The binder covers a largely hydrophobic stretch near the N-terminus of its target, a DUF1203 domain-containing protein from Gammaproteobacteria. Short helices there expose leucine, isoleucine, proline and alanine side chains, with strand residues alongside and acidic groups at the rim.

Target sequence: MNTDFIIKALDLELFIPLMSLDDRALAAAGAKWVCVDSKPGFPCRVSLVEAQVGERVMLVNFVHLDTSSPYRSSGPIFVREQATTINLSVNEIPEVLHSRLLSLRGYSSSHDMIEAVTAQGGQLKLAMHNMFANPDVGYVQIHNANPGCFSCAAYRA

Starting minibinder, 78 residues: MYEEVRRRFEELKARGLSPEEIAEALLARFGLEGASPEEIVRRARRISLAVLVLVLVEGFGAEGLNAYQRVIQARRRR

Co-folded model of the target and the binder:
């Protein structure tokens, strides 16, 4: 059984028009700039790296599961002002996840959650292969377990 | 585009730069001098996206942004 996967960060194009808006327009869009005052704590969802202390990042509500199913969901994410969309290789785990406790949410092709597990970031690759060993799992959404925030999604490779 | 140029103008004016110094800084940032054809297209696209998202947000608030993002994601899946 092939359990190869690819983790995809969010595309910069989703957020690039926000970078030029003033604070009033950003607030109307459900977004704002915040100053990074610690590291770690401000992981970018486009580049999948922690932001540096002293830069500003966009905090924005993002609908990370935008379907008609009851599992439709959104939440706050960070995007670095100078982010470039990261491209990951098959089975590659971004370093930003290594030290985190993660919630893996497996969804069917009809967008129902059919499997969920918690995994330490250091065991994420194995946990992802186990998730995709179930042929009914079409994709996985990865969240930080404690704060609950969406991190990134994984698809069969 | 207007808001980004306006914001930079106000920053420079608050620093006490002369009109000529401000014009030089704005041209360097927004004037596309020496930019490749690829960079010019990229910047034009950024401006167009900023304007259309602003209009969507003025009309629908956060749902305007969500609609933009939904359409972009659907196009990427094709």
């Amino acid at each position: 059984m092939n359990t190869d996967f690819i983790i995809k960060a969010l595309d910069l194009e989703l957020f690039i028009p926000l970078m030029s808006l003033d604070d009033r327009a950003l607030a109307a869009a459900g977004a704002k700039w915040v100053c990074v005052d610690s590291k770690p704590g401000f992981p970018c969802r486009v580049s999948l790296v922690e932001a540096q202390v002293g830069e500003r990042v966009m905090l924005v509500n993002f609908v990370h599961l935008d379907t008609s199913s009851p599992y439709r969901s959104s939440g706050p994410i960070f995007v670095r002002e100078q982010a470039t969309t990261i491209n990951l290789s098959v089975n590659e785990i971004p370093e930003v996840l290594h030290s985190r406790l993660l919630s893996l949410r497996g969804y069917s092709s009809s967008h129902d959650m059919i499997e969920a597990v918690t995994a330490q970031g250091g065991q994420l690759k194995l946990a992802m292969h186990n998730m995709f060993a179930n042929p009914d799992v079409g994709y996985v959404q990865i969240h930080n377990a404690n704060p609950g925030c969406f991190s990134c999604a994984a698809y069969r490779a | 585009m207007y808001e980004e140029v306006r914001r930079r103008f106000e920053e420079l004016k608050a620093r006490g730069l002369s009109p000529e110094e401000i014009a030089e800084a704005l041209l360097a940032r927004f004037g596309l001098e020496g930019a490749s054809p690829e960079e010019i297209v990229r910047r034009a696209r950024r401006i167009s996206l900023a304007v259309l998202v602003l209009v969507l947000v003025e009309g629908f608030g956060a749902e305007g942004l969500n609609a933009y993002q939904r359409v972009i994601q659907a196009r990427r899946r094709r």

The binder's helix 4 lies along target Ile16, Pro17 and Leu21 and reaches Ala28 and Ala29, while its helix 5 gathers around target Leu14. All structures and effects on binding described here are computed predictions, not laboratory measurements. Each round mutates the working design, the best so far, and is judged against it.

Round 1 makes A62V, Y68V and I72V in helix 5. Binder Ala62 shares a backbone hydrogen bond with target Ala28. Tyr68 bonds to the backbone of target Glu13 and covers Leu14 and Pro17, and Ile72 touches target Glu13 and Leu14. The mutations yield a binder predicted to grip the target far less firmly. It has no reliable placement, so the changes are dropped. Losing the tyrosine's ring and hydroxyl is a plausible cause, though the three effects cannot be separated.

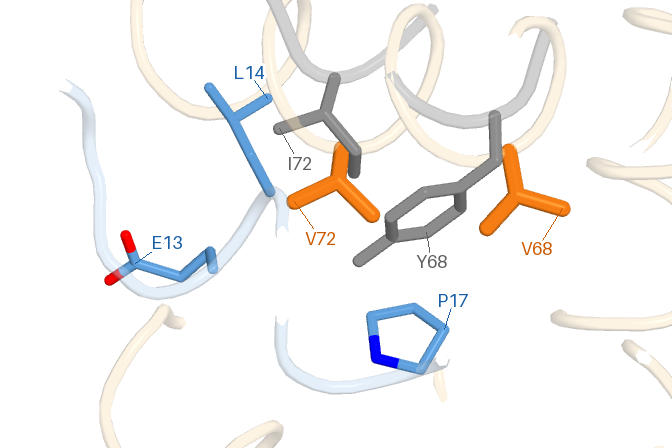
Y68V and I72V beside target Glu13, Leu14 and Pro17, with old side chains gray, new ones orange and target residues blue. The close-ups each come from a single predicted structure, whose polar contacts are dashed; some don't hold up in repeat predictions, and the text doesn't count them.

Round 2 tries N66Q, lengthening a helix 5 asparagine that grazes target Asn61 and Val63. The mutation is predicted to be neutral for binding and is not kept. Glutamine reaches far enough to rest on target Val63, but this contact apparently adds little.

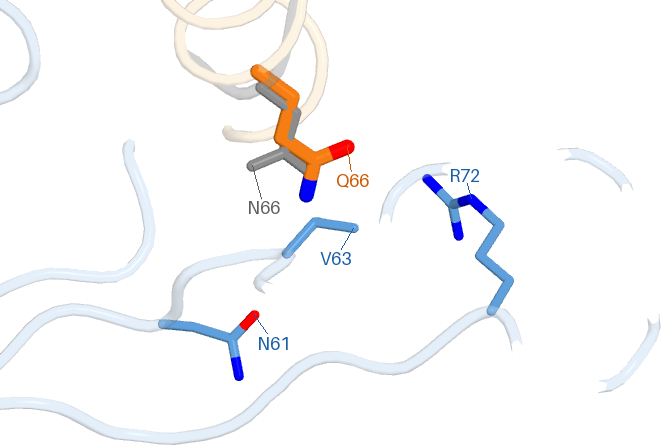
N66Q with target Asn61, Val63 and Arg72.

Round 3 tests A62Q, at the alanine whose backbone bonds to target Ala28. Given this mutation, the binder is expected to bind no differently, so alanine stays. The hydrogen bond, which needs no particular side chain, survives, and glutamine adds contact with target Ala29 and Gly30 to no evident benefit.

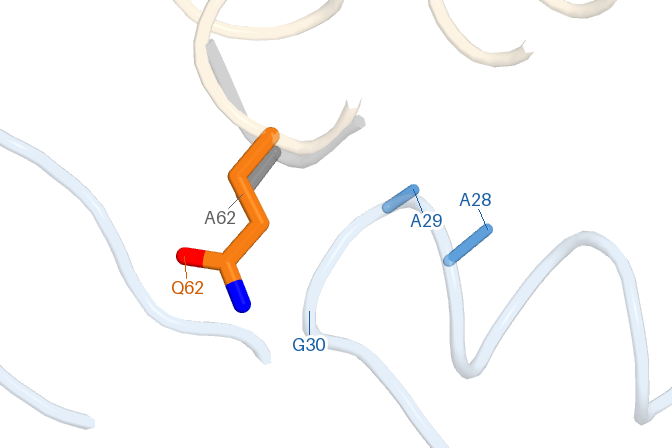
A62Q with target Ala28, Ala29 and Gly30.

Round 4 combines R45A, A50L and L65V. The binder's loop residue Arg45 forms a salt bridge with target Glu13, Ala50 in helix 4 skims target Pro17, Ser20 and Leu21, and Leu65 in helix 5 sits against target Leu18 and Ala29. Predicted binding is down, and the set is discarded. No dependable bound structure emerges. The lost charge pair, crowding at position 50 or a shorter reach at 65 could each contribute.

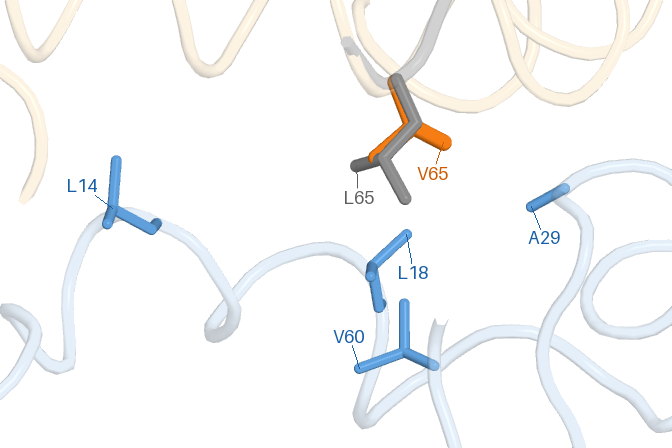
L65V with target Leu14, Leu18, Ala29 and Val60.

Round 5 makes Q73L, where a helix 5 glutamine leans on target Leu14. The resulting binder is expected to grip just as firmly and is not adopted. Leucine touches the same residue, suggesting that the glutamine's carbon chain already supplies what this contact needs.

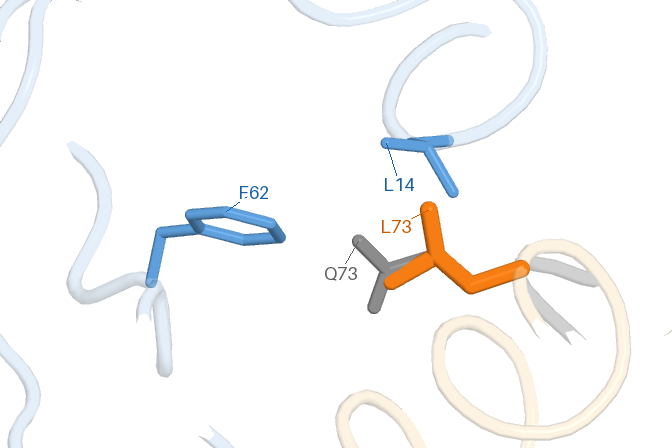
Q73L with target Leu14 and Phe62.

Round 6 brings E3Y, R7N and Q69F. In helix 1, binder Glu3 and Arg7 lie near like charges, target Asp22 and Arg56 respectively. In helix 5, Gln69 touches target Leu14 and Phe62 and hydrogen-bonds to the Leu14 backbone. Together the mutations are computed to be neutral for binding, and none is retained.

The new helix 1 residues make no lasting target contact, while Phe69 gives up the hydrogen bond and spreads over target Leu14, Phe15, Leu18 and Phe62. Binder Tyr68 shifts its bond to the target Leu14 backbone, Ala62 gains target Ala29, and Ile72 loses its contacts. Gains and losses may simply cancel.

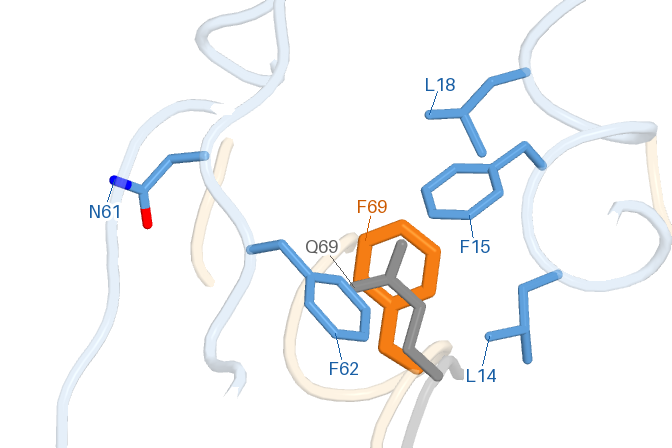
Q69F with target Leu14, Phe15, Leu18 and Phe62.

Round 7 changes helix 4 with A50K, V53I and L54F. Binder Ala50 only brushes the target, Val53 rests on target Pro17, and Leu54 on target Leu21. With these mutations the binder is predicted to bind better, and it becomes the working design.

Lys50 meets target Ser20, Ile53 spans target Pro17 and Leu21, and Phe54 covers target Leu21 and Ala25. Binder Ile40 and Val41 now reach target Glu13, and Val41 also target Leu12, while Arg45 loses its salt bridge and Arg46 leaves target Ile16. Fuller hydrophobic coverage is a reasonable explanation, but this round alone credits no single mutation.

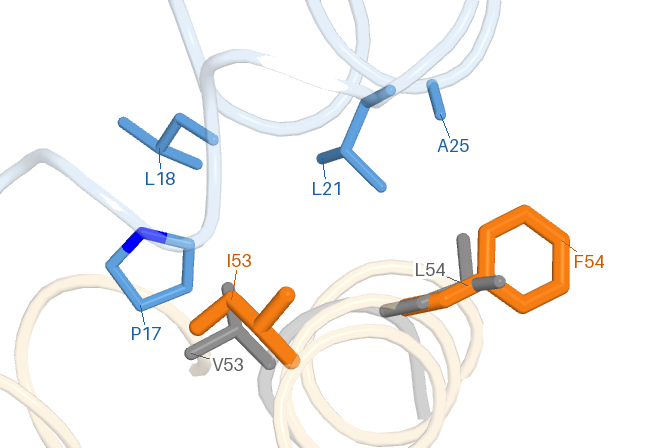
V53I and L54F with target Pro17, Leu18, Leu21 and Ala25.

Round 8 tries R77F near the end of helix 5, where the arginine has no persistent target partner. The prediction for binding is flat, and the working design stands. Phenylalanine finds no partner either, so the position seems to lie outside the interface.

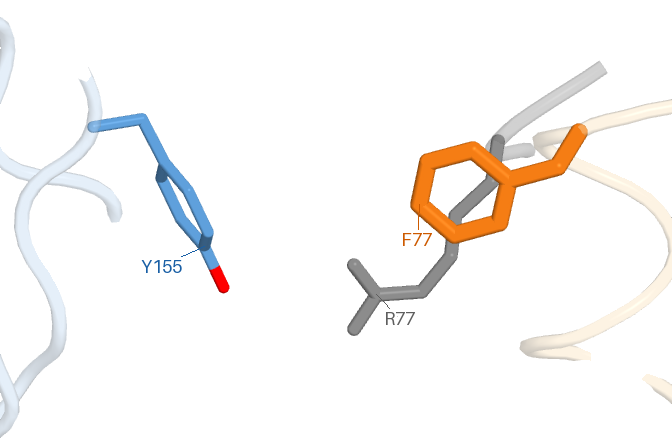
R77F with target Tyr155.

Round 9 makes A44F, at a binder loop alanine that lies against target Ile16. This yields a binder modelled to grip less firmly, and it is set aside. Its position on the target is uncertain, but the ring may be too large for the space alanine occupies.

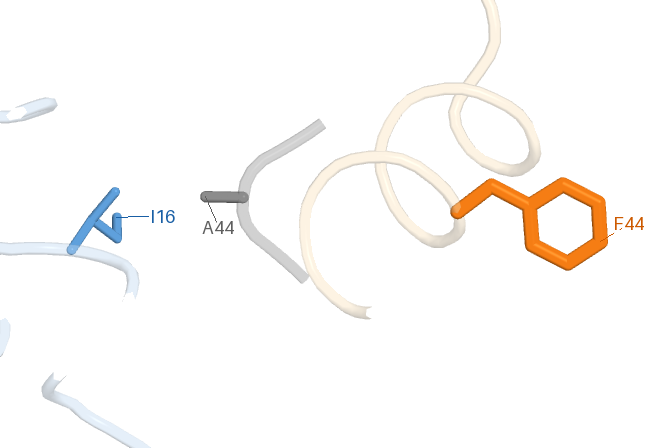
A44F, laid onto the earlier design's pose, with target Ile16.

Round 10 joins L49I, G61Y and Q69V. Binder Leu49 in helix 4 presses on target Pro17, Gly61 in the following loop grazes target Ala28 and Ala29, and Gln69 holds target Leu14 and Phe62. The set is predicted to be strongly unfavorable for binding and is dropped. No trustworthy complex is available to apportion the loss. Valine cannot make the glutamine's hydrogen bond, both β-branched residues may fit their helices less well, and the loop may need glycine's flexibility.

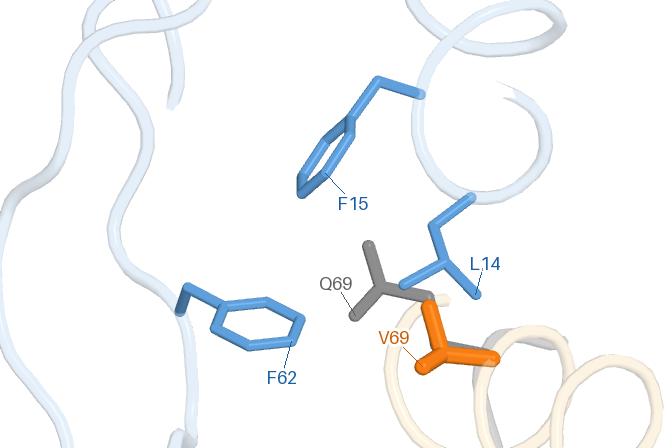
Q69V with target Leu14, Phe15 and Phe62.

Round 11 tests A44V, again at the alanine beside target Ile16. Given valine, the binder is expected to bind worse, so alanine remains. Val44 loses that contact and only skims target Pro17. Binder Val41 trades target Leu12 for Ile16, Ile40 leaves target Glu13, and Glu38 approaches that same acid. Since both larger residues fare worse, this loop position probably has little spare room.

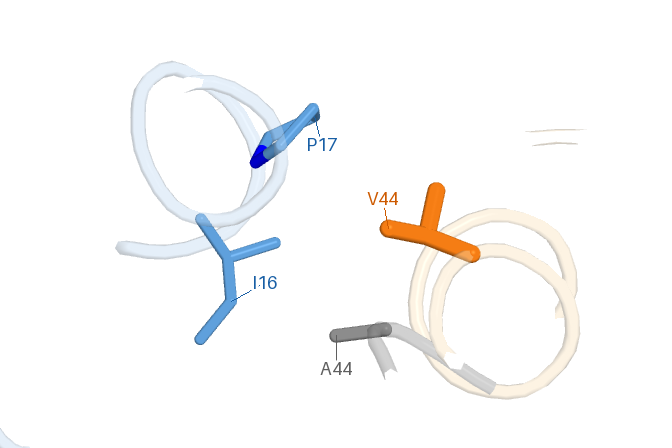
A44V with target Ile16 and Pro17.

Round 12 puts N66F, Q69R and R76Y into helix 5. Binder Asn66 lightly meets target Val63, Gln69 bonds to the target Leu14 backbone, and Arg76 forms salt bridges with target Asp11 and Glu13. Computed binding is sharply down, and nothing is carried forward. The variant cannot be placed with confidence. Tyrosine cannot replace the salt bridges, and arginine at 69 would bring charge to a hydrophobic spot, but neither explanation is tested alone.

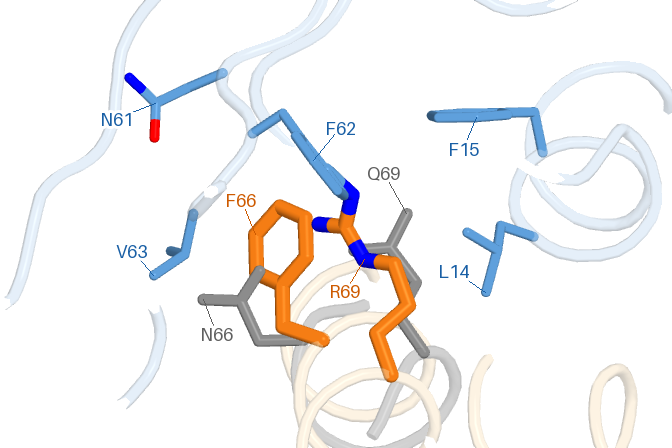
Q69R and N66F with target Leu14, Phe15, Phe62 and Val63.

Round 13 makes K50A, returning the helix 4 lysine that touches target Ser20 to alanine. The result is predicted to grip the target far more firmly and becomes the working design. Ala50 has only glancing contact with target Pro17, Ser20 and Leu21. Binder Val41 and Arg46 take over target Ile16 from Ala44, while Ile40 leaves target Glu13 and Val41 leaves target Leu12.

A small residue here probably lets helix 4 seat better, which is also compatible with the set containing A50L in round 4. The gain in round 7 thus appears to have come from V53I, L54F or both, despite the lysine.

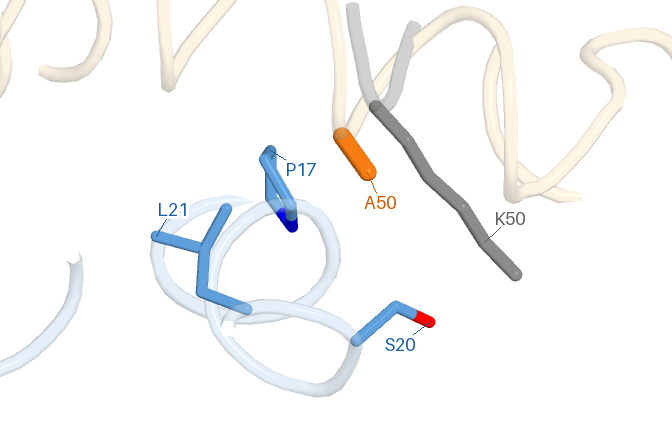
K50A with target Pro17, Ser20 and Leu21.

Round 14 combines I40V, A62Q and Q73L. Binder Ile40 in helix 3 now has no stable target contact, Ala62 brushes target Ala28 and Ala29, and Gln73 touches target Leu14. The combination is computed to be very unfavorable for binding and is rejected.

Val40 stays off the target, and Gln62 and Leu73 make the contacts seen in rounds 3 and 5. Binder Pro37 and Val41 lose their hold on the target, although Arg45, Phe54 and Leu65 gain contacts. These shifts do not clearly explain so large a drop. I40V is a suspect, but the other two were neutral only singly and on the starting design.

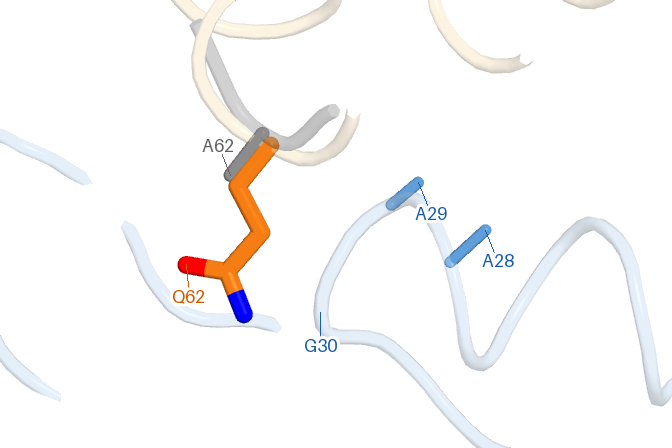
A62Q with target Ala28, Ala29 and Gly30.

Round 15 introduces L49D, V57K and L65D. Binder Leu49 covers target Pro17, Val57 in helix 4 covers target Ala28 and Ala29, and Leu65 covers target Leu18. With these mutations the binder is predicted to bind far worse, and the working design is unchanged. No settled bound arrangement is found, probably because the new charges would have to shed water against a nonpolar surface that offers nothing to pair with.

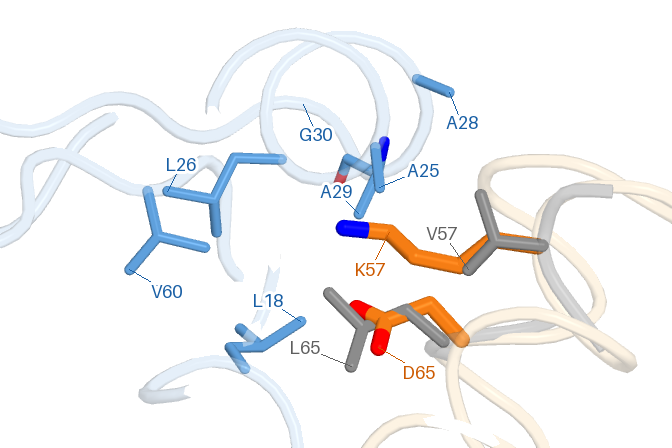
V57K and L65D, laid onto the earlier design's pose, with target Leu18, Ala25, Ala28 and Ala29.

Round 16 applies N66Q to the current working design, where the asparagine just reaches target Val63. Predicted binding is flat, and the mutation is not kept. Glutamine rests on target Val63 and hydrogen-bonds to target Arg72, but such a bond at the rim may be worth little more than bonds to water.

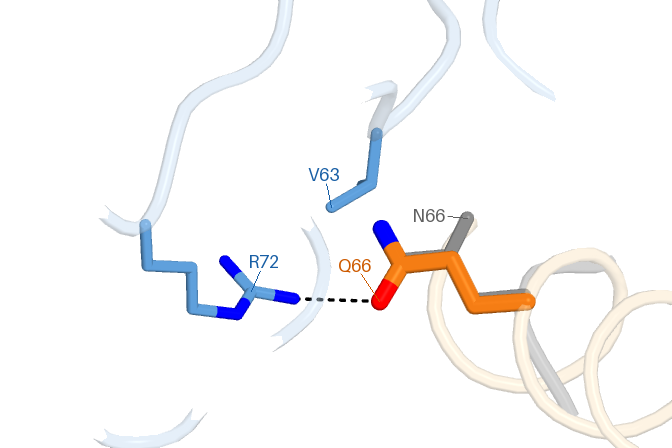
N66Q with target Val63 and Arg72.

The best design overall is that of round 13, which differs from the start only by V53I and L54F. It is predicted to bind far better than the start, with a confidently modelled interface.

Final sequence: MYEEVRRRFEELKARGLSPEEIAEALLARFGLEGASPEEIVRRARRISLAVLIFVLVEGFGAEGLNAYQRVIQARRRR

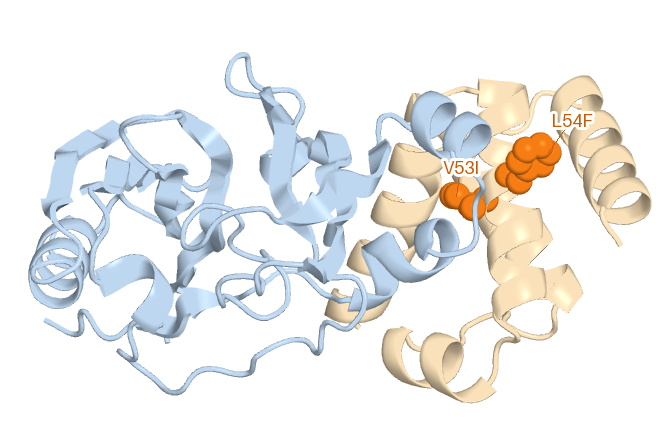
The whole final complex, with the target pale blue, the binder pale orange and the side chains that differ from the start as orange spheres.

The predictions favor a hydrophobic binder face over the target's helical patch: Leu49 and Ile53 on target Pro17, Ile53 also on target Leu21, Phe54 on target Ala25, Val57 on target Ala28 and Ala29, and Leu65 on target Leu18. Binder Val41 and Arg46 cover target Ile16. Binder Tyr68, Gln69, Ile72 and Gln73 surround target Leu14, with the first two bonding to the target backbone. Leucine is tolerated at 73, as is phenylalanine at 69 in one combination. At the rim, binder Arg70 pairs with target Asp66, and Arg76 with target Asp11 and Glu13.

They also favor alanine at binder positions 44 and 50, and show no reward for glutamine's extra contacts at 62 or 66. What they disfavor is bulk at those two alanines and, on the evidence of combined mutations only, charge on the hydrophobic face and shortening the contact residues of helix 5 to valine.